# Side-chain substitutions in a minibinder against ComFB

The starting design is a helical, 72-residue minibinder against competence protein ComFB from Gemmatimonadota, or possibly one domain of it. All structures and changes in binding here are computed, not measured.

Target: MIRNLTEDRVTEAYRRLSAHFPSFCGCDSCRNDVLIFALNRLPPRYVASDEGKAVTEFQLEKGQNRADIDRTLIDGFKTVAMAPRCGKVKPQTL

Starting design: GEEIEEKKEYLKDILRIFYETGDDDYLLIMLKIEDPDLPEETINEFKEGSKNMDEEGFEEYADEVLDKQYNQ

This is the structural model for those sequences.
């Protein structure tokens, strides 16, 4: 089975970071826009075994990879907030 | 402890991204998320002090700033 471990890491980081933006629209459309923004700008980590998962998870938890993921998500939050597609909120600077 | 050293390592990665990109907003957002009690004076001092440094100088200065803030 092939898995992209970067998707798991980005999804978890979105959940953690979104708590710090209470004014951000958390609807499914805005959430998906932020996730897609980040996933298209981060390297995928495809694995076919639990051994590959353990090595990649360790590398993603090292500070450099975490900081890159978090920065990319912050850019996503800021970009989507300025141009929300859901129609439920006005553009905002976060 | 190891928790403090891991925190300093991650915070240094945030500082390095600022040093490489000049993104003030990212720096303030991420530092406040990781340490809400971090004094703005410390952040501003780092921003001003790092402007004229090469990469080796940045590495030493970042370590010095973090050691002063998080060591006793």

The binder lays its first two helices against a mostly helical surface. From helix 1, Tyr10, Ile17 and Thr21 cover the target's stretch from Arg66 to Arg71. From helix 2, Tyr26, Ile29 and Met30 meet that stretch and target Ile74, while Ile33 reaches target His20 and Glu34 pairs with target Arg66.

## 1. Tyr10→Ala and Asp23→Met

Binder Tyr10 rests against target Arg66 and Ala67 and hydrogen-bonds to Asp70; loop residue Asp23 lies near the target's like-charged Asp75. The variant is a far poorer predicted binder, with no reliable placement on the target. Losing the tyrosine's ring and hydroxyl could explain this, but the substitutions are not separated.

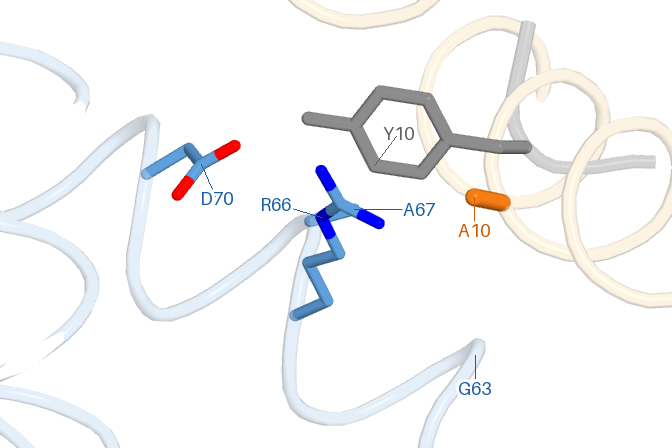
Tyr10→Ala near target Arg66, Ala67 and Asp70, with the old side chain gray, the new one orange and target residues blue. These views use one predicted model apiece and draw its polar contacts as dashes; the text follows the consensus of the predictions, so the two can differ.

## 2. Glu9→Lys and Glu34→Arg

Glu9, in helix 1, has no lasting target contact, while Glu34 forms a salt bridge with target Arg66. Reversing both charges is predicted to impair binding severely, and the binding mode becomes uncertain. Repulsion between Arg34 and target Arg66 is plausible, though Lys9 may contribute.

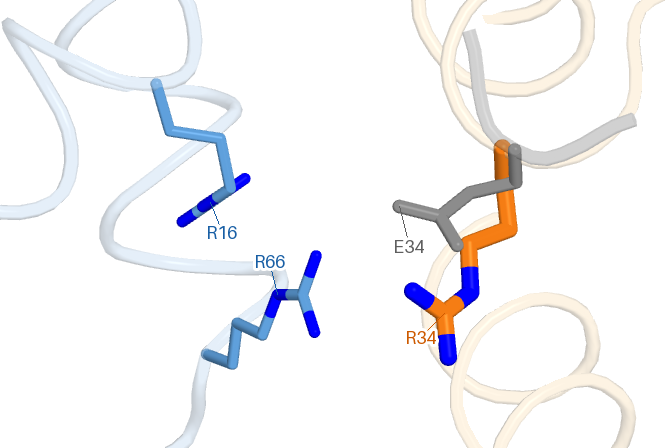
Glu34→Arg with target Arg16 and Arg66.

## 3. Asp13→Glu and Ile33→Val

Asp13, in helix 1, only grazes target Ala67, and Ile33 leans on target His20. The pair is predicted to be deleterious. Glu13 reaches target Gly63 and Gln64, and Val33 touches Leu17 and His20, but binder Tyr26 loses its hydrogen bond to the target's Ala67 backbone. The contacts give no clear cause.

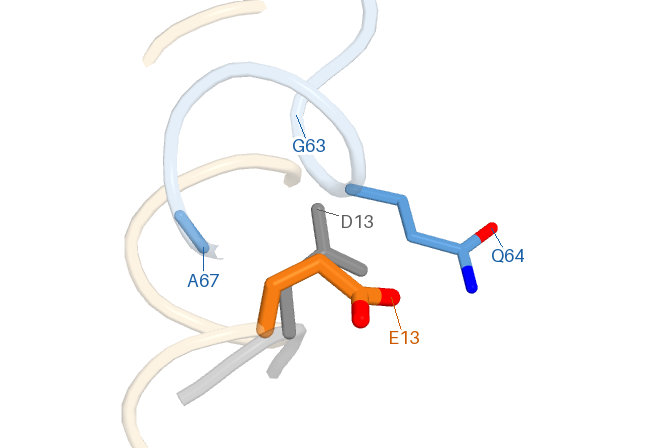
Asp13→Glu beside target Gly63, Gln64 and Ala67.

## 4. Ile17→Ser

Ile17 lies against target Ala67 and Arg71. With serine, the design is predicted to bind worse. Ser17 hydrogen-bonds to Arg71 but gives up the packing, suggesting that nonpolar coverage is worth more here than a polar link.

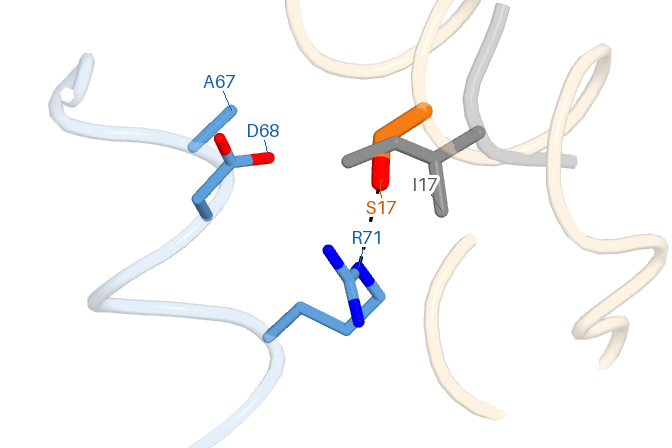
Ile17→Ser facing target Ala67, Asp68 and Arg71.

## 5. Glu34→Ser

This substitution removes the carboxylate paired with target Arg66. It is predicted to be neutral. Ser34 makes no persistent contact, so the salt bridge looks dispensable, perhaps because water competes well for these charges.

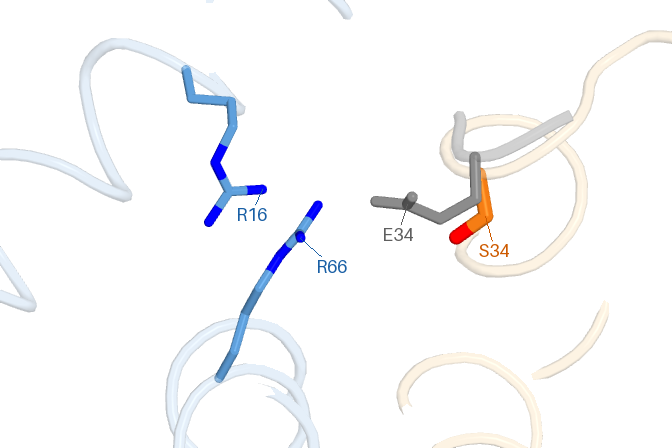
Glu34→Ser near target Arg16 and Arg66.

## 6. Ile33→Val and Glu34→Asp

These helix 2 neighbors, which contact target His20 and Arg66 respectively, each lose a carbon. The result is a poorer predicted binder, although both contacts survive. Val33 also appears in variant 3, which casts suspicion on it without isolating it. Valine and aspartate both favor helices less than the residues they replace.

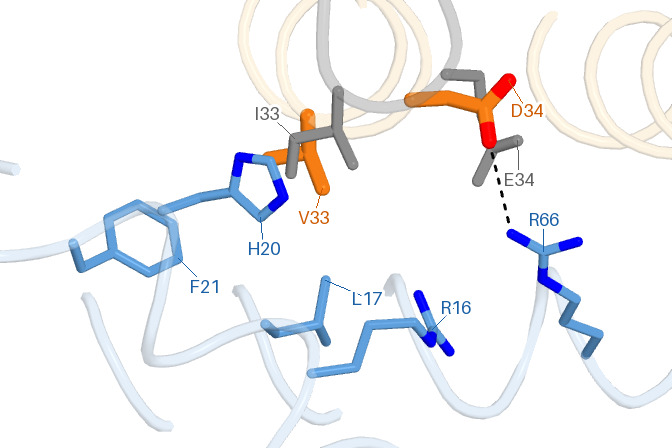
Ile33→Val and Glu34→Asp with target Leu17, His20 and Arg66.

## 7. Tyr10→Trp

A larger ring replaces the tyrosine that contacts target Arg66, Ala67 and Asp70. Predicted binding is about the same. However, the binder adopts a different pose, with Trp10 against target Arg16, Leu17 and His20, so this does not show that tryptophan fits the original site.

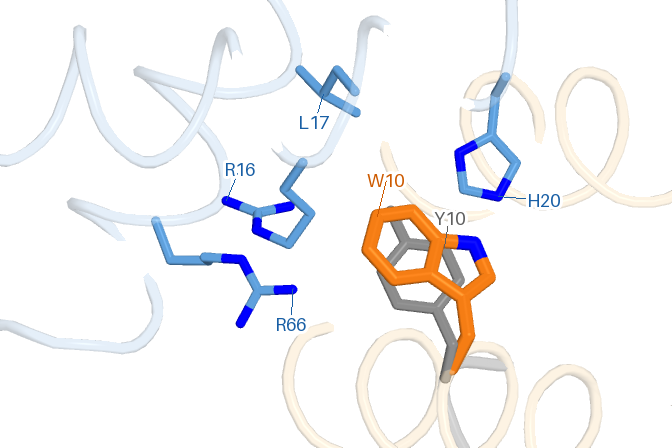
Tyr10→Trp with target Arg16, Leu17, His20 and Arg66, the old binder laid onto the new pose.

## 8. Glu9→Leu and Ile17→Val

Glu9 is free of the target, whereas Ile17 covers target Ala67 and Arg71. Together the substitutions are predicted to be neutral. Leu9 makes no contact and Val17 keeps the isoleucine's partners, so a smaller nonpolar branch appears sufficient. The starting sequence is still the working design.

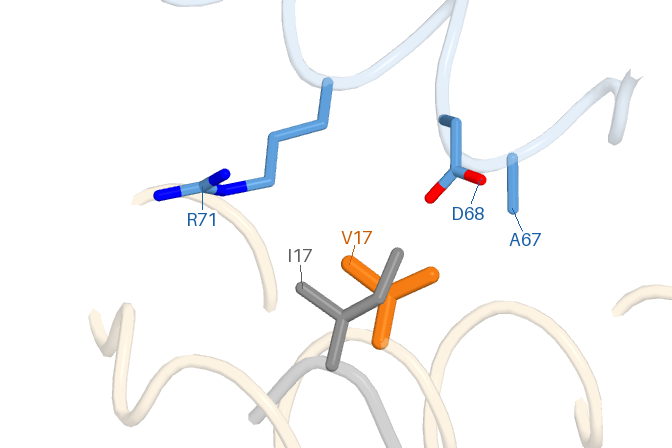
Ile17→Val against target Ala67, Asp68 and Arg71.

## 9. Ile17→Val and Tyr26→Ala

The same valine now accompanies a change at Tyr26, which lies on target Arg71 and hydrogen-bonds to the Ala67 backbone. This variant is a better predicted binder and becomes the working design.

Ala26 still touches Arg71, and Val17 adds target Asp68. Binder Asp23, Ile29 and Met30 gain contacts with target Arg71, Phe21 and Ala67, respectively. Since Val17 was part of a neutral pair, removing the tyrosine may be what lets the helices settle, though Ala26 is not tested alone.

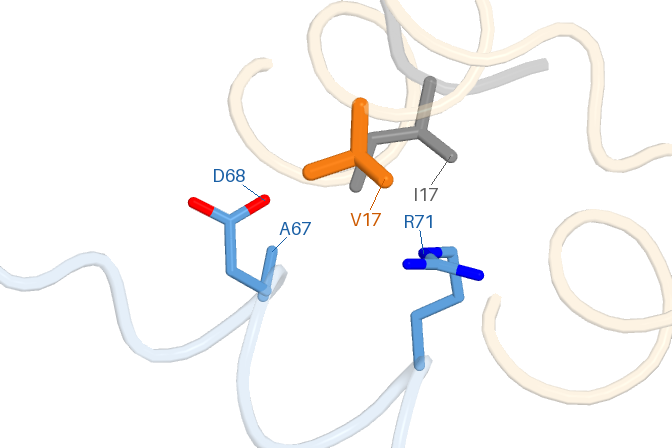
Ile17→Val with target Ala67, Asp68 and Arg71.

## 10. Ala26→Phe

Ala26 touches only target Arg71. Phenylalanine is predicted to improve binding and is carried forward. Its ring lies against target Asp70 and Arg71, while binder Met30 trades target Ala67 and Arg71 for Leu17. An aromatic ring evidently fits, so the original tyrosine's hydroxyl may have imposed an awkward geometry or a desolvation cost.

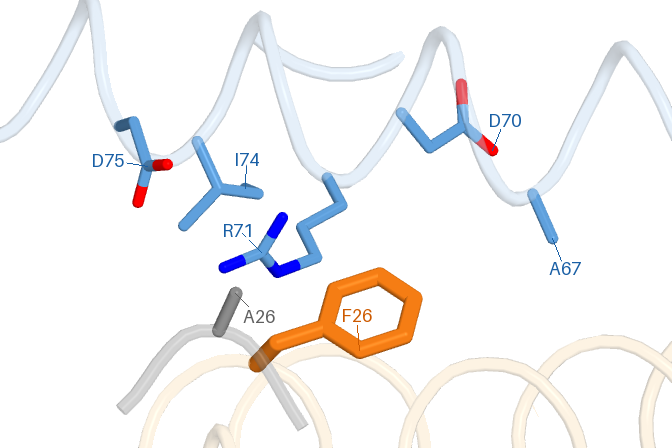
Ala26→Phe among target Asp70, Arg71 and Ile74.

## 11. Lys7→Leu

Lys7 sits early in helix 1, clear of the interface. Leucine leaves predicted binding essentially unchanged. It does not engage the target either, and the working design keeps lysine.

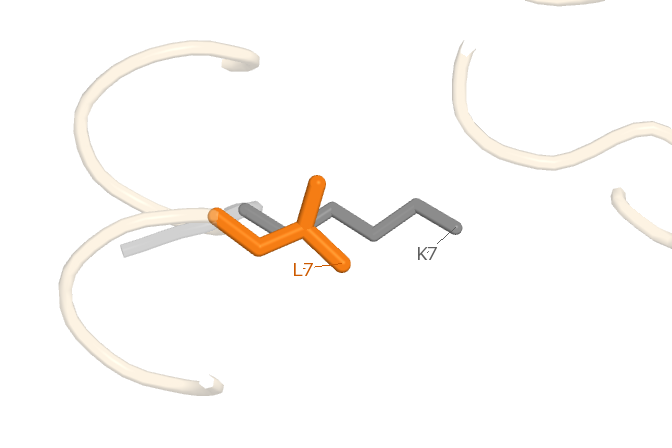
Lys7→Leu, with no target residue close enough to draw.

## 12. Glu64→Arg

Glu64 belongs to helix 4, away from the target. This charge reversal is predicted to be neutral and is not kept. Arg64 also finds no partner, probably being too distant to matter.

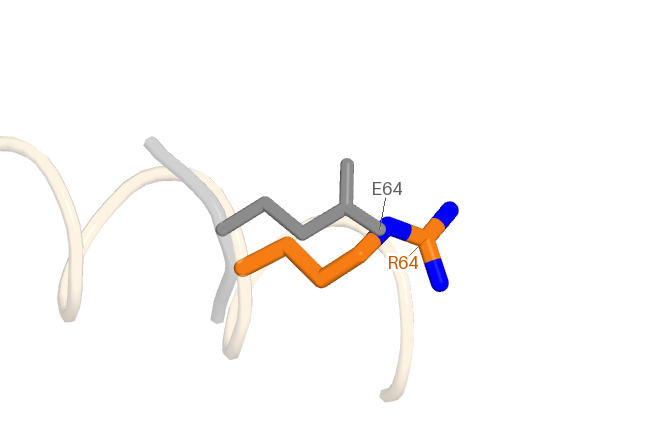
Glu64→Arg, with no target residue in range.

## 13. Asp54→Ser and Asp67→Asn

Neither binder aspartate, one in a loop and one in helix 4, contacts the target. The variant is predicted to bind about as well as the working design. Both replacements stay off the interface, again suggesting that remote charge matters little.

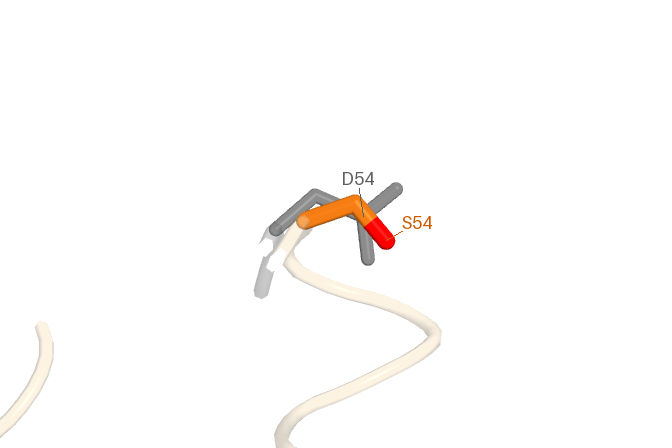
Asp54→Ser, with no target residue nearby.

## 14. Met30→Leu

Met30 spans target Leu17, Asp70 and Ile74. Leucine is predicted to impair binding. It keeps Asp70 and Ile74 but misses Leu17, and binder Val17 and Asp23 lose packing against target Ala67 and Arg71. Methionine's longer, flexible chain probably fits where a branched one cannot.

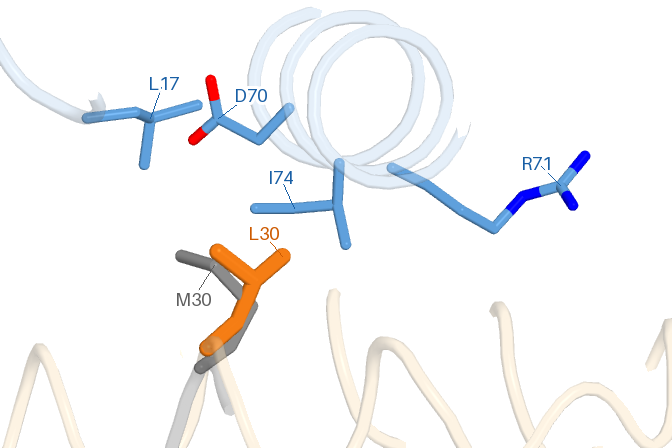
Met30→Leu with target Leu17, Asp70 and Ile74.

## 15. Asp25→Tyr

Asp25, in helix 2, forms a salt bridge with target Lys78. Tyrosine makes no appreciable difference to predicted binding and is not adopted. It contacts target Ile74, Lys78 and Leu94 and hydrogen-bonds to the Leu94 backbone, which may simply offset the lost charge pair.

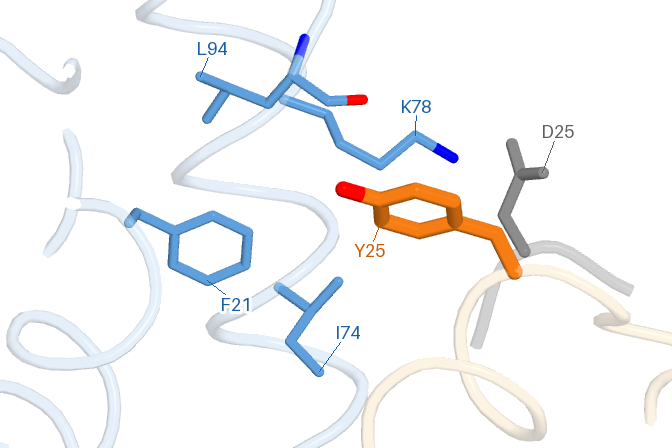
Asp25→Tyr beside target Ile74, Lys78 and Leu94.

## 16. Asp23→Arg and Ile33→Leu

In the working design, Asp23 forms a salt bridge with target Arg71 despite the nearby Asp75, and Ile33 rests on target His20. The variant is predicted to bind far worse.

Leu33 retains His20, but Arg23 disengages, and binder Val17, Thr21 and Met30 lose target Ala67, Arg71 and Leu17, respectively. Repulsion from Arg71 is a likely cause, though Leu33 cannot be cleared.

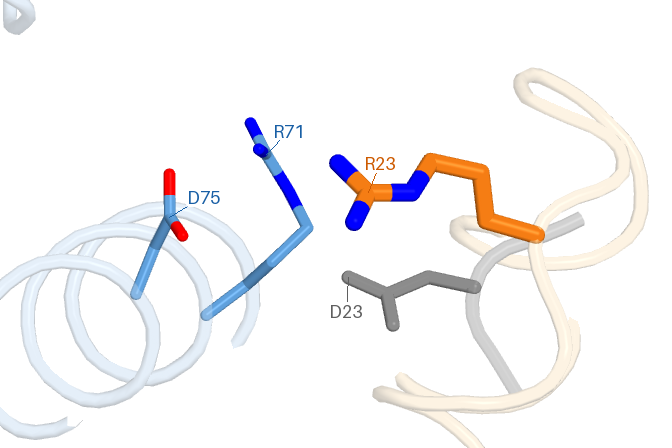
Asp23→Arg near target Arg71 and Asp75.

## 17. Glu34→Gln

An amide replaces the carboxylate that pairs with target Arg66. The predicted effect is neutral, and the working design stands. Gln34 holds no contact, supporting the inference from serine that this bridge adds little.

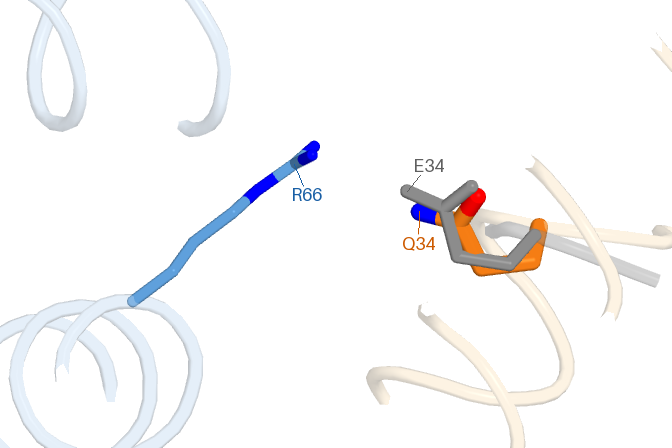
Glu34→Gln near target Arg66.

## 18. Glu20→Arg and Glu34→Ile

Glu20, in helix 1, has no stable partner on the target, while Glu34 still bridges to Arg66. The combination is predicted to be beneficial, and both substitutions enter the working design.

Neither new side chain makes a lasting target contact. Instead, binder Tyr10 gains a hydrogen bond to target Arg16, and Ile14 takes over its contact with Ala67. The effect may be indirect, and neither substitution can be credited alone.

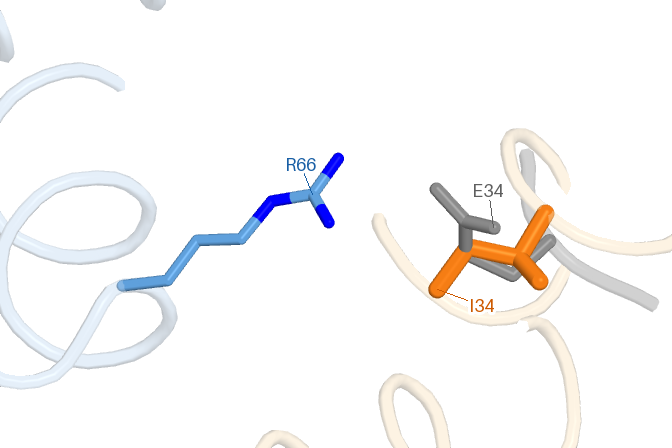
Glu34→Ile near target Arg66.

## 19. Phe26→Arg

Phe26 now nestles among target Asp70, Arg71 and Ile74. Arginine is predicted to be strongly deleterious, leaving no dependable model of the complex. Since even alanine is accommodated here, the likely problem is burying a positive charge beside Arg71 and Ile74, rather than just losing the ring.

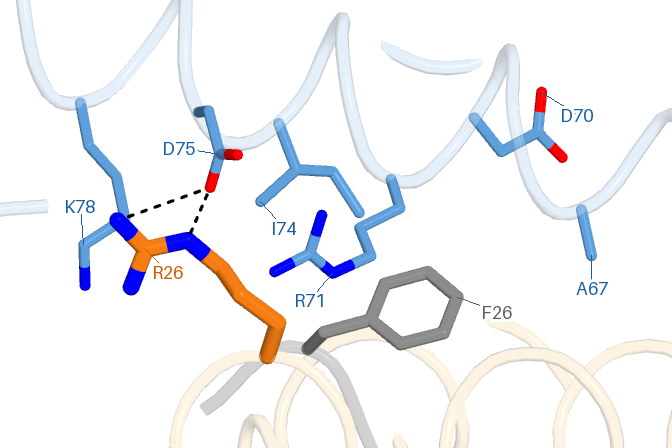
Phe26→Arg among target Asp70, Arg71, Ile74 and Asp75.

## The final design and what the target wants

The best design is variant 18, a far better predicted binder than the start, with a confidently modelled interface. It carries Ile17→Val, Glu20→Arg, Tyr26→Phe and Glu34→Ile.

Final design: GEEIEEKKEYLKDILRVFYRTGDDDFLLIMLKIIDPDLPEETINEFKEGSKNMDEEGFEEYADEVLDKQYNQ

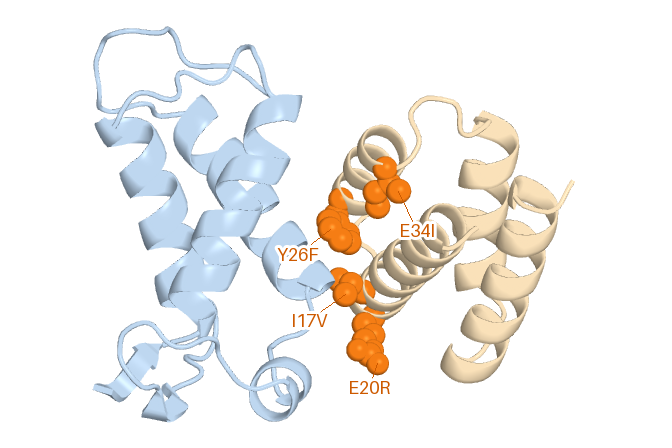
The final complex, with the target pale blue, the binder pale orange and side chains that differ from the start as orange spheres.

The predictions favor nonpolar coverage of the target helix from Ala67 to Ile74: valine or isoleucine at binder position 17, phenylalanine at 26, and methionine at 30 reaching across to target Leu17. Binder Ile29 and Ile33 extend that surface to target Phe21 and His20.

Around this core, the models support keeping Tyr10, hydrogen-bonded to target Arg16 and Asp70, and Asp23, paired with target Arg71, although evidence for their importance comes from double substitutions. Position 25 accepts aspartate or tyrosine, position 34 needs no salt bridge, and the remote positions tried make little difference.

The predictions disfavor serine at 17, leucine at 30 and especially arginine at 26. With less certainty, they also argue against valine at 33 and against arginine at 23 or 34, where it would face the target's own arginines.